Side-chain swaps in a nanobody against a bacterial toxin

The target is a toxin from an Oceanospirillales bacterium, possibly just one domain of it.

Target sequence: MPSFKPIRIADPATRDLQAIAEYTASEWGVKQKESYLNLIKQSFKSLSRSGNIGKKRDEIASELYSYSVKKHVVFFRETKKEFLIIRVLHTRMDMEKQF

Starting nanobody, numbered sequentially along the chain: QVQLVESGGGLVQAGDSLRLSCAASGRTFGLLSRAWFRQAPGKEREFVAAIDWLTGDTYYADSVRGRFTISKDNAKNTVNLRMNSLKSEDTAIYYCAASSTWSLDGTRSEEEYDYWGQGTQVTVSS

In silico complex, binder last:
Amino acid sequence: MPSFKPIRIADPATRDLQAIAEYTASEWGVKQKESYLNLIKQSFKSLSRSGNIGKKRDEIASELYSYSVKKHVVFFRETKKEFLIIRVLHTRMDMEKQF
Amino acid sequence: QVQLVESGGGLVQAGDSLRLSCAASGRTFGLLSRAWFRQAPGKEREFVAAIDWLTGDTYYADSVRGRFTISKDNAKNTVNLRMNSLKSEDTAIYYCAASSTWSLDGTRSEEEYDYWGQGTQVTVSS
């Protein structure tokens, strides 16, 4: 039987998500903001259902993984109990300076 | 910390409409799941509706679907519940609730909500 590992969102990732929401609403309006955040939401659900599909990012930090959603990269760690979303960063950021 | 304050309750007649509001104040950063629950006399508290603060997705209990509408006002940091076609069985104390985690499936379990208002009474007379 498939086993879902729950998603937990760290405080820095929550701040990232709110900043993304504010920026996208400001630039393209509420409807586009909701659509974009839904894509990110669905990617978290996919991680939970399908297991760790991320790319290992040991060059940034030990046991760190990532995957892309449109113009953002989701960084997370996996423990025995959960997937912990650590950051959600724009693809054009210098990733090493964000950690 | 976080305070949730409900308003808009009262006595109305069956068939009437009523609008509840829940204003959030304090450290509301990260309150990404907001909901309404209700508790009728002698019954367990039950889920009414929820809204995802980021995506706007809404979720409803079957007993209120089509009659109640949950909505948000980002500028006022407020969650609203418009209740149409009220029935006597809608009589209850209505509670606003919020979670510090992002609800990915619109959680209906009260255990998943971290913060609660004090409630507002809605009484529907026939």
């Amino acid at each position: 039987m498939p086993s879902f590992k729950p998603i937990r969102i760290a405080d820095p990732a929550t701040r990232d998500l709110q900043a993304i929401a504010e920026y996208t609403a400001s630039e393209w309006g509420v409807k586009q903001k909701e659509s974009y955040l839904n894509l990110i939401k669905q990617s978290f659900k996919s991680l939970s259902r399908s297991g760790n599909i991320g790319k290992k990012r040991d060059e940034i930090a030990s046991e760190l993984y990532s995957y892309s959603v449109k113009k953002h990269v989701v960084f997370f760690r996996e423990t025995k109990k959960e997937f912990l979303i650590i950051r959600v960063l724009h693809t054009r950021m210098d990733m090493e300076k964000q950690f | 910390q976080v305070q949730l304050v409900e308003s808009g309750g009262g006595l109305v007649q069956a068939g009437d409409s009523l609008r509840l509001s829940c204003a959030a104040s304090g450290r509301t950063f990260g309150l990404l799941s907001r909901a309404w629950f209700r508790q009728a006399p002698g019954k367990e508290r039950e889920f009414v509706a929820a809204i995802d603060w980021l995506t706007g997705d809404t979720y409803y209990a079957d007993s209120v679907r089509g009659r109640f509408t949950i909505s948000k006002d980002n500028a006022k940091n407020t969650v609203n519940l418009r209740m149409n076609s009220l029935k006597s069985e809608d009589t209850a104390i209505y509670y606003c609730a919020a979670s510090s985690t992002w609800s990915l499936d619109g959680t209906r379990s009260e255990e998943e909500y971290d913060y609660w208002g004090q409630g507002t009474q809605v009484t529907v007379s026939s």

All structures and binding effects described here were computed, and none was measured.

The first design, F29L/D57T/S103V, was predicted to stabilize the complex. In CDR1, F29 had rested on the target's T14, R15 and Q18, whereas the smaller leucine lay against D11, T14 and R15, and nearby binder R27 gained a salt bridge to D11. In CDR2, position 57 traded a salt bridge with target K41 for a hydrogen bond to E34. In CDR3, V103 made a backbone hydrogen bond to K41, which serine had only grazed. No single swap could be credited, and all three entered the working design.

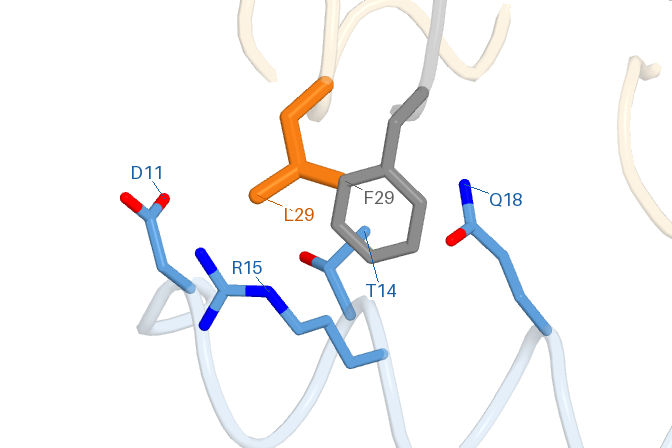
F29L beside target D11, T14, R15 and Q18, with the old side chain gray, the new one orange and target residues blue. Each close-up shows one of several predicted models, with close polar atoms joined by dashes; a bond that most other predictions lack is treated as absent in the text.

L29F/V103L/G106N was predicted to destabilize the complex and was dropped. Phenylalanine touched the same three target residues as L29, L103 kept the backbone bond to target K41, and CDR3 position 106 made no lasting contact in either form. The contacts did not explain the loss.

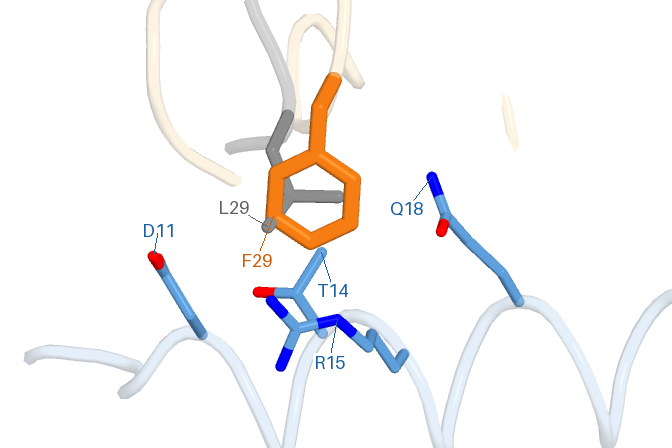
L29F with target D11, T14, R15 and Q18.

Next came L29I/T101Y, also predicted to destabilize the complex. Isoleucine kept leucine's partners, while the CDR3 tyrosine lay against target R8, where threonine had only brushed I7 and I9. Binder W102 lost touch with target L37. Isoleucine branches closer to the backbone than leucine and may have fitted less well, but either swap could have been responsible. Neither was kept.

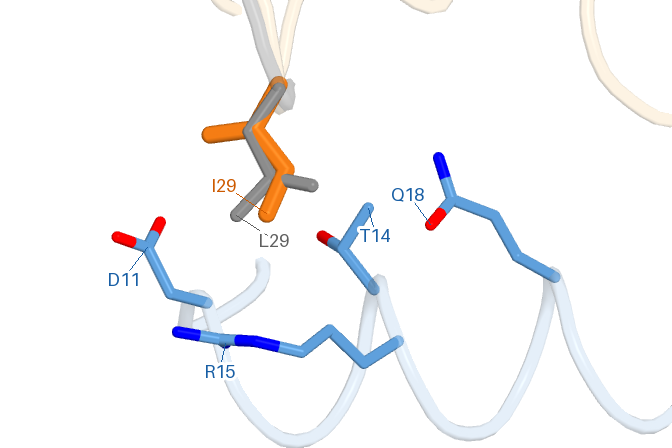
L29I with target D11, T14, R15 and Q18.

The single CDR3 swap L104Y was predicted to destabilize the complex. Leucine had nestled against the target's I7, K41, F44 and K45, but tyrosine reached only the two lysines. Binder L32 also left target T14, and binder D105 lost a salt bridge to R49. The rigid, polar-tipped ring probably suited this hydrophobic patch less well, and leucine stayed.

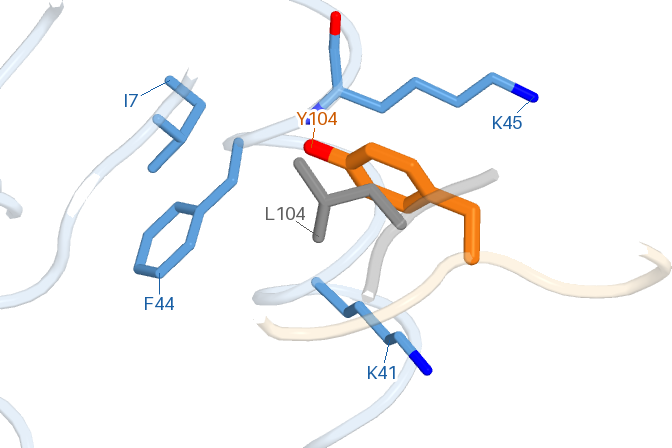
L104Y with target I7, K41, F44 and K45.

With Y59R/L104I, the prediction was again a less stable complex. Like tyrosine, I104 held the target's K41 and K45 but missed I7 and F44, suggesting that shape mattered as well as hydrophobicity. In CDR2, Y59 had skimmed target K41, and arginine found no consistent partner. The working design was unchanged.

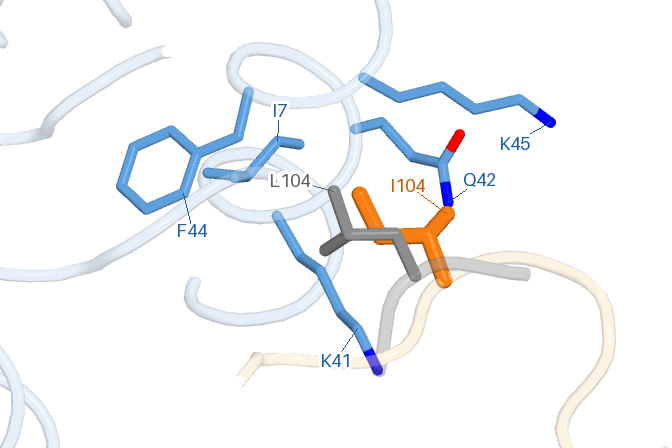
L104I with target I7, K41, Q42, F44 and K45.

T57H/T101M/L104W was predicted to destabilize the complex severely and was discarded. H57 preserved the hydrogen bond to target E34, M101 made no stable contact, and W104 retained all four of leucine's partners. As with Y104, however, binder L32 and D105 lost target T14 and R49, respectively. A large ring at 104 may have shifted the binder, though its share of the damage was not isolated.

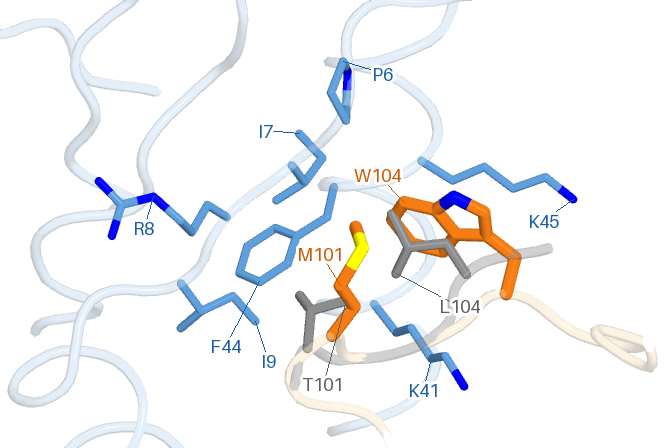
L104W and T101M with target P6, I7, R8, I9, K41, F44 and K45.

T57I/Y59L left predicted stability essentially unchanged. Isoleucine, having no hydroxyl, gave up the hydrogen bond to target E34 and leaned on N38 instead, while L59 had no persistent contact. These CDR2 positions seemed fairly tolerant, but the swaps were not adopted.

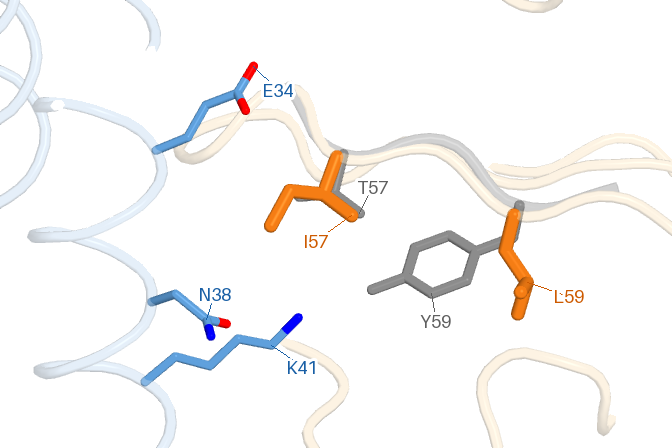
T57I and Y59L with target E34, N38 and K41.

L54G, alone in CDR2, was predicted to destabilize the complex greatly. Leucine had filled a space among the target's L17, Q18 and L37, with its backbone hydrogen-bonded to K33. With glycine, no reliable binding arrangement emerged. Removing the side chain likely cost hydrophobic burial and loosened the loop, so L54 was retained.

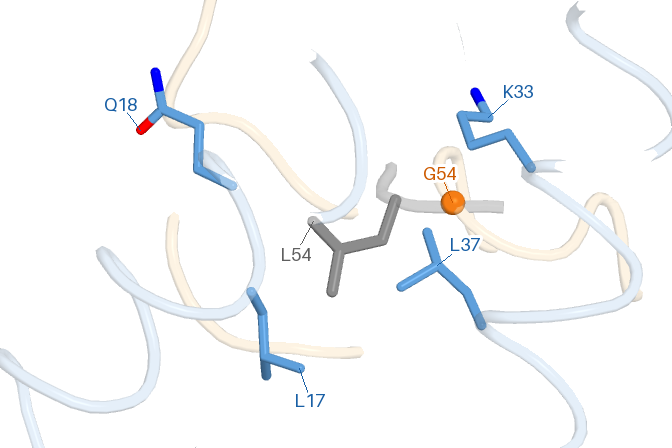
L54G with target L17, Q18, K33 and L37.

For D105W in CDR3, predicted stability hardly moved. Aspartate had formed salt bridges with the target's K45 and R49, and tryptophan lay against both while also reaching F4. Lysine and arginine have long carbon stems that a ring can cover, which may have offset the lost charge pairing. The working design kept aspartate.

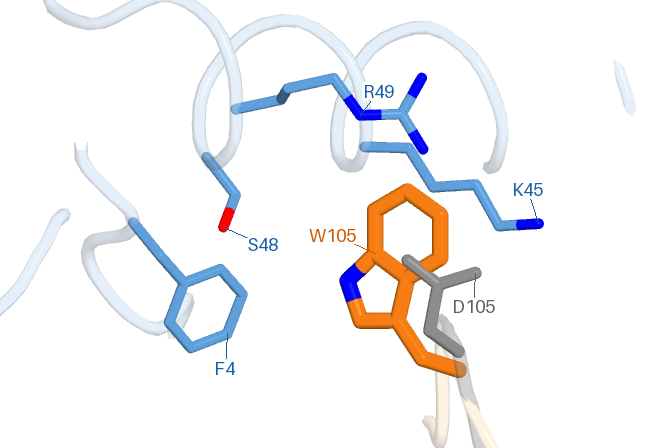
D105W with target F4, K45, S48 and R49.

L29T/T101M was predicted to destabilize the complex sharply and was set aside. T29 made a backbone hydrogen bond to target Q18 but gave up leucine's packing on D11, T14 and R15. M101 only grazed target I7, and binder T57 lost its bond to E34. A short polar residue at 29 plausibly covered the helix poorly, although M101 had now appeared in two large losses.

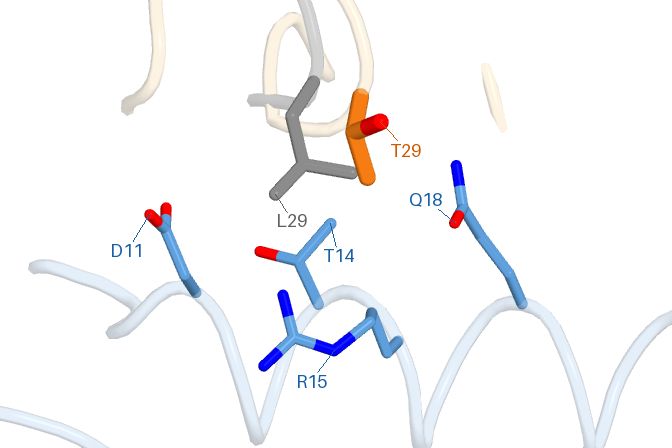
L29T with target D11, T14, R15 and Q18.

G30Q/W102H/V103Q was likewise predicted to destabilize the complex heavily, and it was not kept. No dependable pose was found. Previously, G30 in CDR1 had just brushed target T14, V103 had bonded to K41 through the backbone, and W102 in CDR3 had spanned I9, L17, L37, K41 and F44. A smaller, more polar histidine would struggle to fill that largely hydrophobic site, but the other swaps may have contributed.

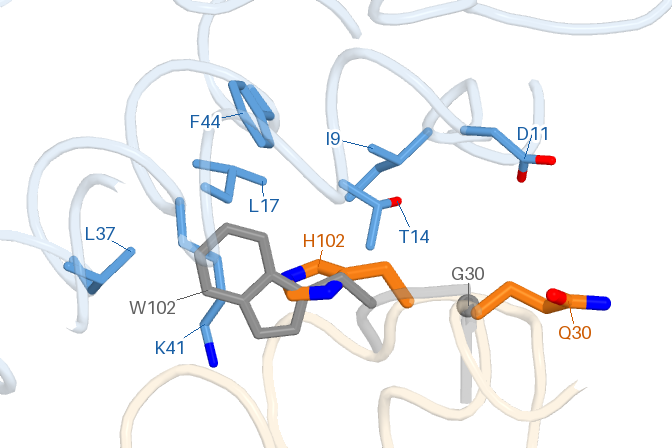
W102H and G30Q with target I9, D11, T14, L17, L37, K41 and F44.

On its own, G30L was predicted to destabilize the complex by a wide margin. The new leucine pressed against target T14, but binder L29 lost D11 and T14, and binder R27 lost its salt bridge to D11. The added contact apparently displaced more useful ones. Glycine stayed, its small size or backbone freedom probably letting CDR1 sit close.

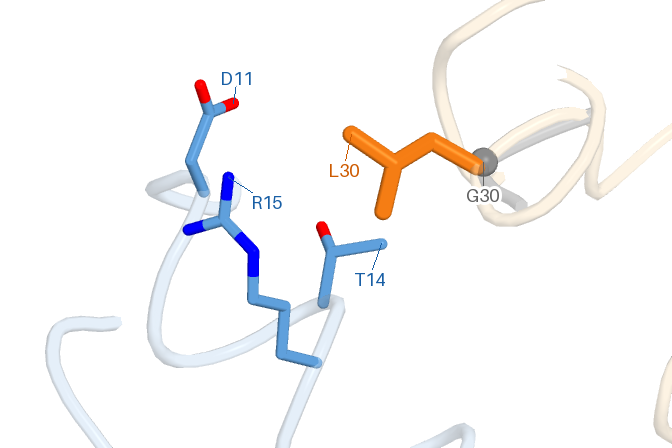
G30L with target D11, T14 and R15, the old binder laid onto the new pose.

L29V/Y59R/V103F brought another large predicted destabilization and was dropped. The shorter valine scarcely reached the target's D11, T14 and R15, and R59 again lacked a partner. F103 replaced the backbone bond to target K41 with packing on I7, K41, F44 and K45. Poor reach at 29 was a plausible cause, though not a separable one.

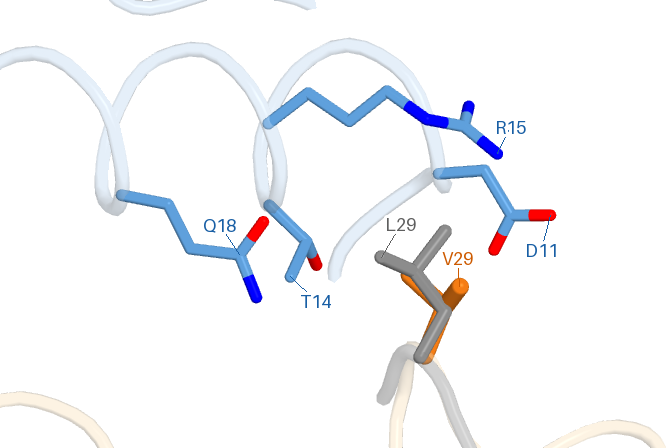
L29V with target D11, T14, R15 and Q18.

L32Y/T101Y was predicted to stabilize the complex. In CDR1, L32 had touched only target T14, whereas tyrosine also covered I9 and hydrogen-bonded to T14. Y101 lay along the target's P6 and R8, and binder W102 gained I40. In exchange, binder V103 lost its backbone bond to K41, and L104 left I7 and K41. Tyrosine offers both a flat packing surface and a hydroxyl, which seemed to suit this mixed surface. Since T101Y had earlier accompanied a loss with L29I, its own contribution remained uncertain. Both tyrosines joined the working design.

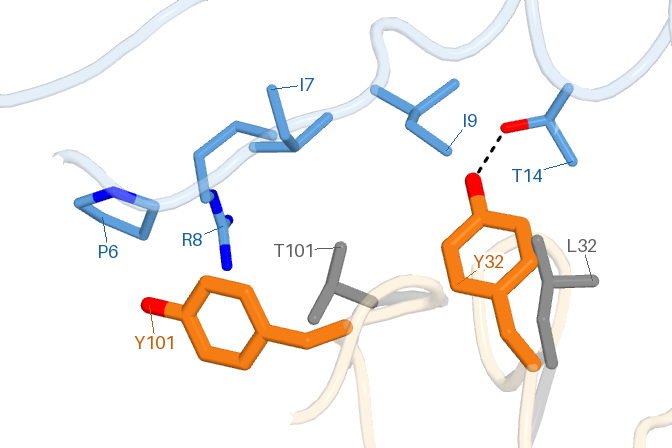
L32Y and T101Y with target P6, I7, R8, I9 and T14.

S33I, in CDR1, was predicted to stabilize the complex further and was carried forward. Serine had made no sustained contact, isoleucine only skimmed target K41, and binder V103 lost its contact with I7. These changes did not account for the gain, which may have come from better packing within the nanobody.

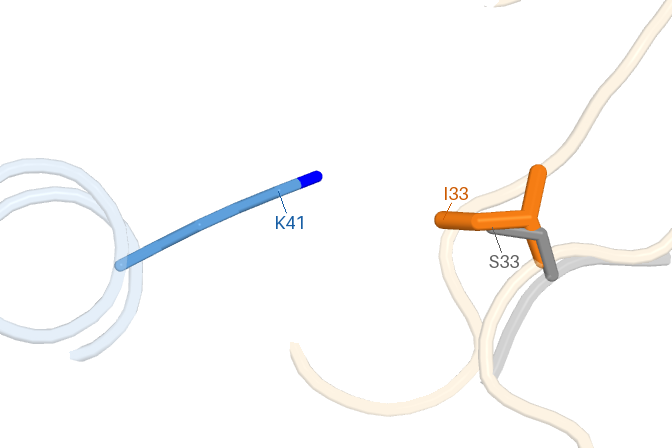
S33I with target K41.

Y32L/S100R/W102Y was predicted to destabilize the complex. L32 gave up target I9 and the hydrogen bond to T14, and R100 in CDR3 lost serine's hydrogen bond to target R8, putting like charges near each other. Y102 kept the target's I9, K41 and F44 and made a backbone-to-backbone bond with I7, but no longer reached L17, L37 or I40. Each swap removed something plausibly useful, and none was kept.

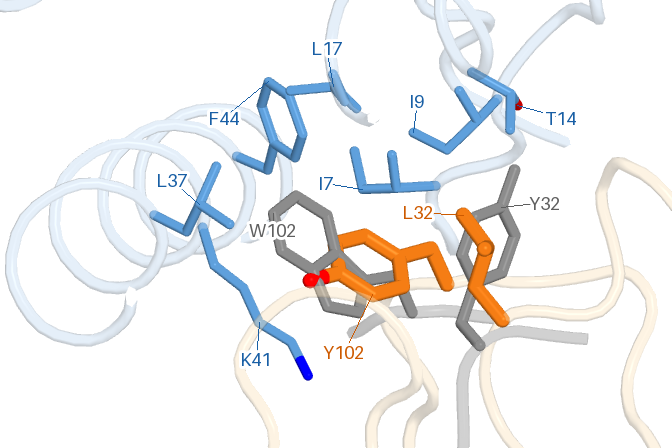
W102Y and Y32L with target I7, I9, T14, L17, L37, K41 and F44.

For L54D/W102S/D105L, the prediction was a drastically destabilized complex, with no trustworthy pose. L54 had rested on the target's L17 and Q18, W102 had filled the hydrophobic site, and D105 had paired with R49. Putting small polar residues in place of two hydrophobic anchors probably mattered most, as position 105 had already tolerated losing its charge. The working design stood.

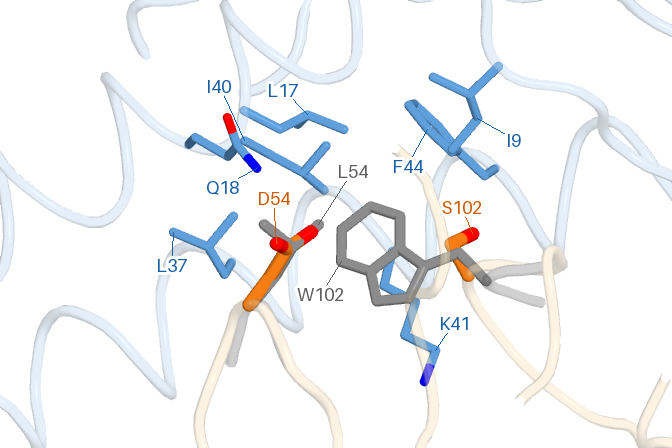
W102S and L54D with target I9, L17, Q18, L37, I40, K41 and F44, the variant laid onto the earlier design's pose.

T55Q/G56Y/Y101F was predicted to destabilize the complex and was not adopted. In CDR2, T55 had sat against the target's E34, L37 and N38. Glutamine kept L37 and hydrogen-bonded to K41 and the E34 backbone, but binder T57 lost its bonds to E34 and N38. Y56, like glycine, made only glancing contact. F101 preserved the packing on target P6, I7 and R8 but lacked tyrosine's hydrogen bond to R8. The lost bonds may have outweighed the new ones.

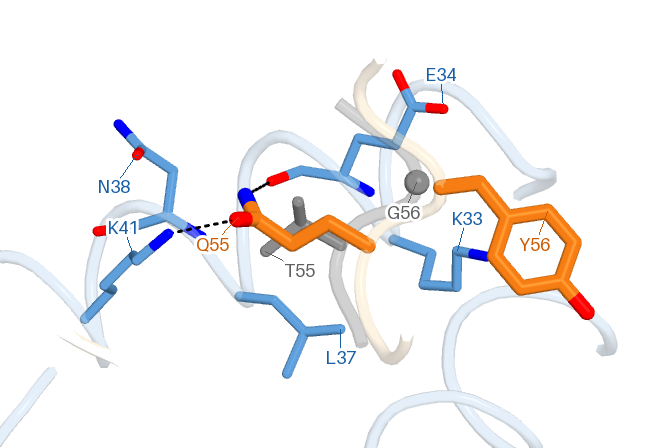
T55Q and G56Y with target K33, E34, L37, N38 and K41.

The best design overall carried F29L/L32Y/S33I/D57T/T101Y/S103V. It was predicted to form a far more stable complex than the starting nanobody, with a confidently modelled interface.

Final sequence: QVQLVESGGGLVQAGDSLRLSCAASGRTLGLYIRAWFRQAPGKEREFVAAIDWLTGTTYYADSVRGRFTISKDNAKNTVNLRMNSLKSEDTAIYYCAASSYWVLDGTRSEEEYDYWGQGTQVTVSS

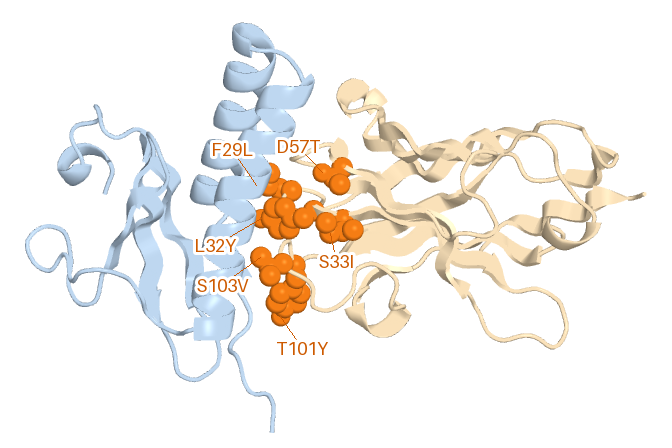
The whole final complex, with the target pale blue, the binder pale orange and side chains that differ from the start as orange spheres.

Taken together, the predictions favored a hydrophobic center: binder W102 across the target's I9, L17, L37, I40, K41 and F44, with binder L54 against L17 and Q18. In CDR1 they favored leucine at 29 over target D11 and T14, glycine at 30, tyrosine at 32 and isoleucine at 33. Binder Y101 covered the target's P6 to R8, and V103 met F44 and K45, although the support for 29, 32, 101 and 103 came from combined swaps. Polar contacts ringed this center, with binder R27, D52, T57, S100 and D105 meeting target D11, K41, E34 and N38, R8, and R49, respectively. Of these, 57 and 105 accepted hydrophobic replacements without predicted gain. The predictions argued against small or polar residues at 54 and 102, bulk at 30, and replacing L104 with a large ring, even where a swap added contacts of its own.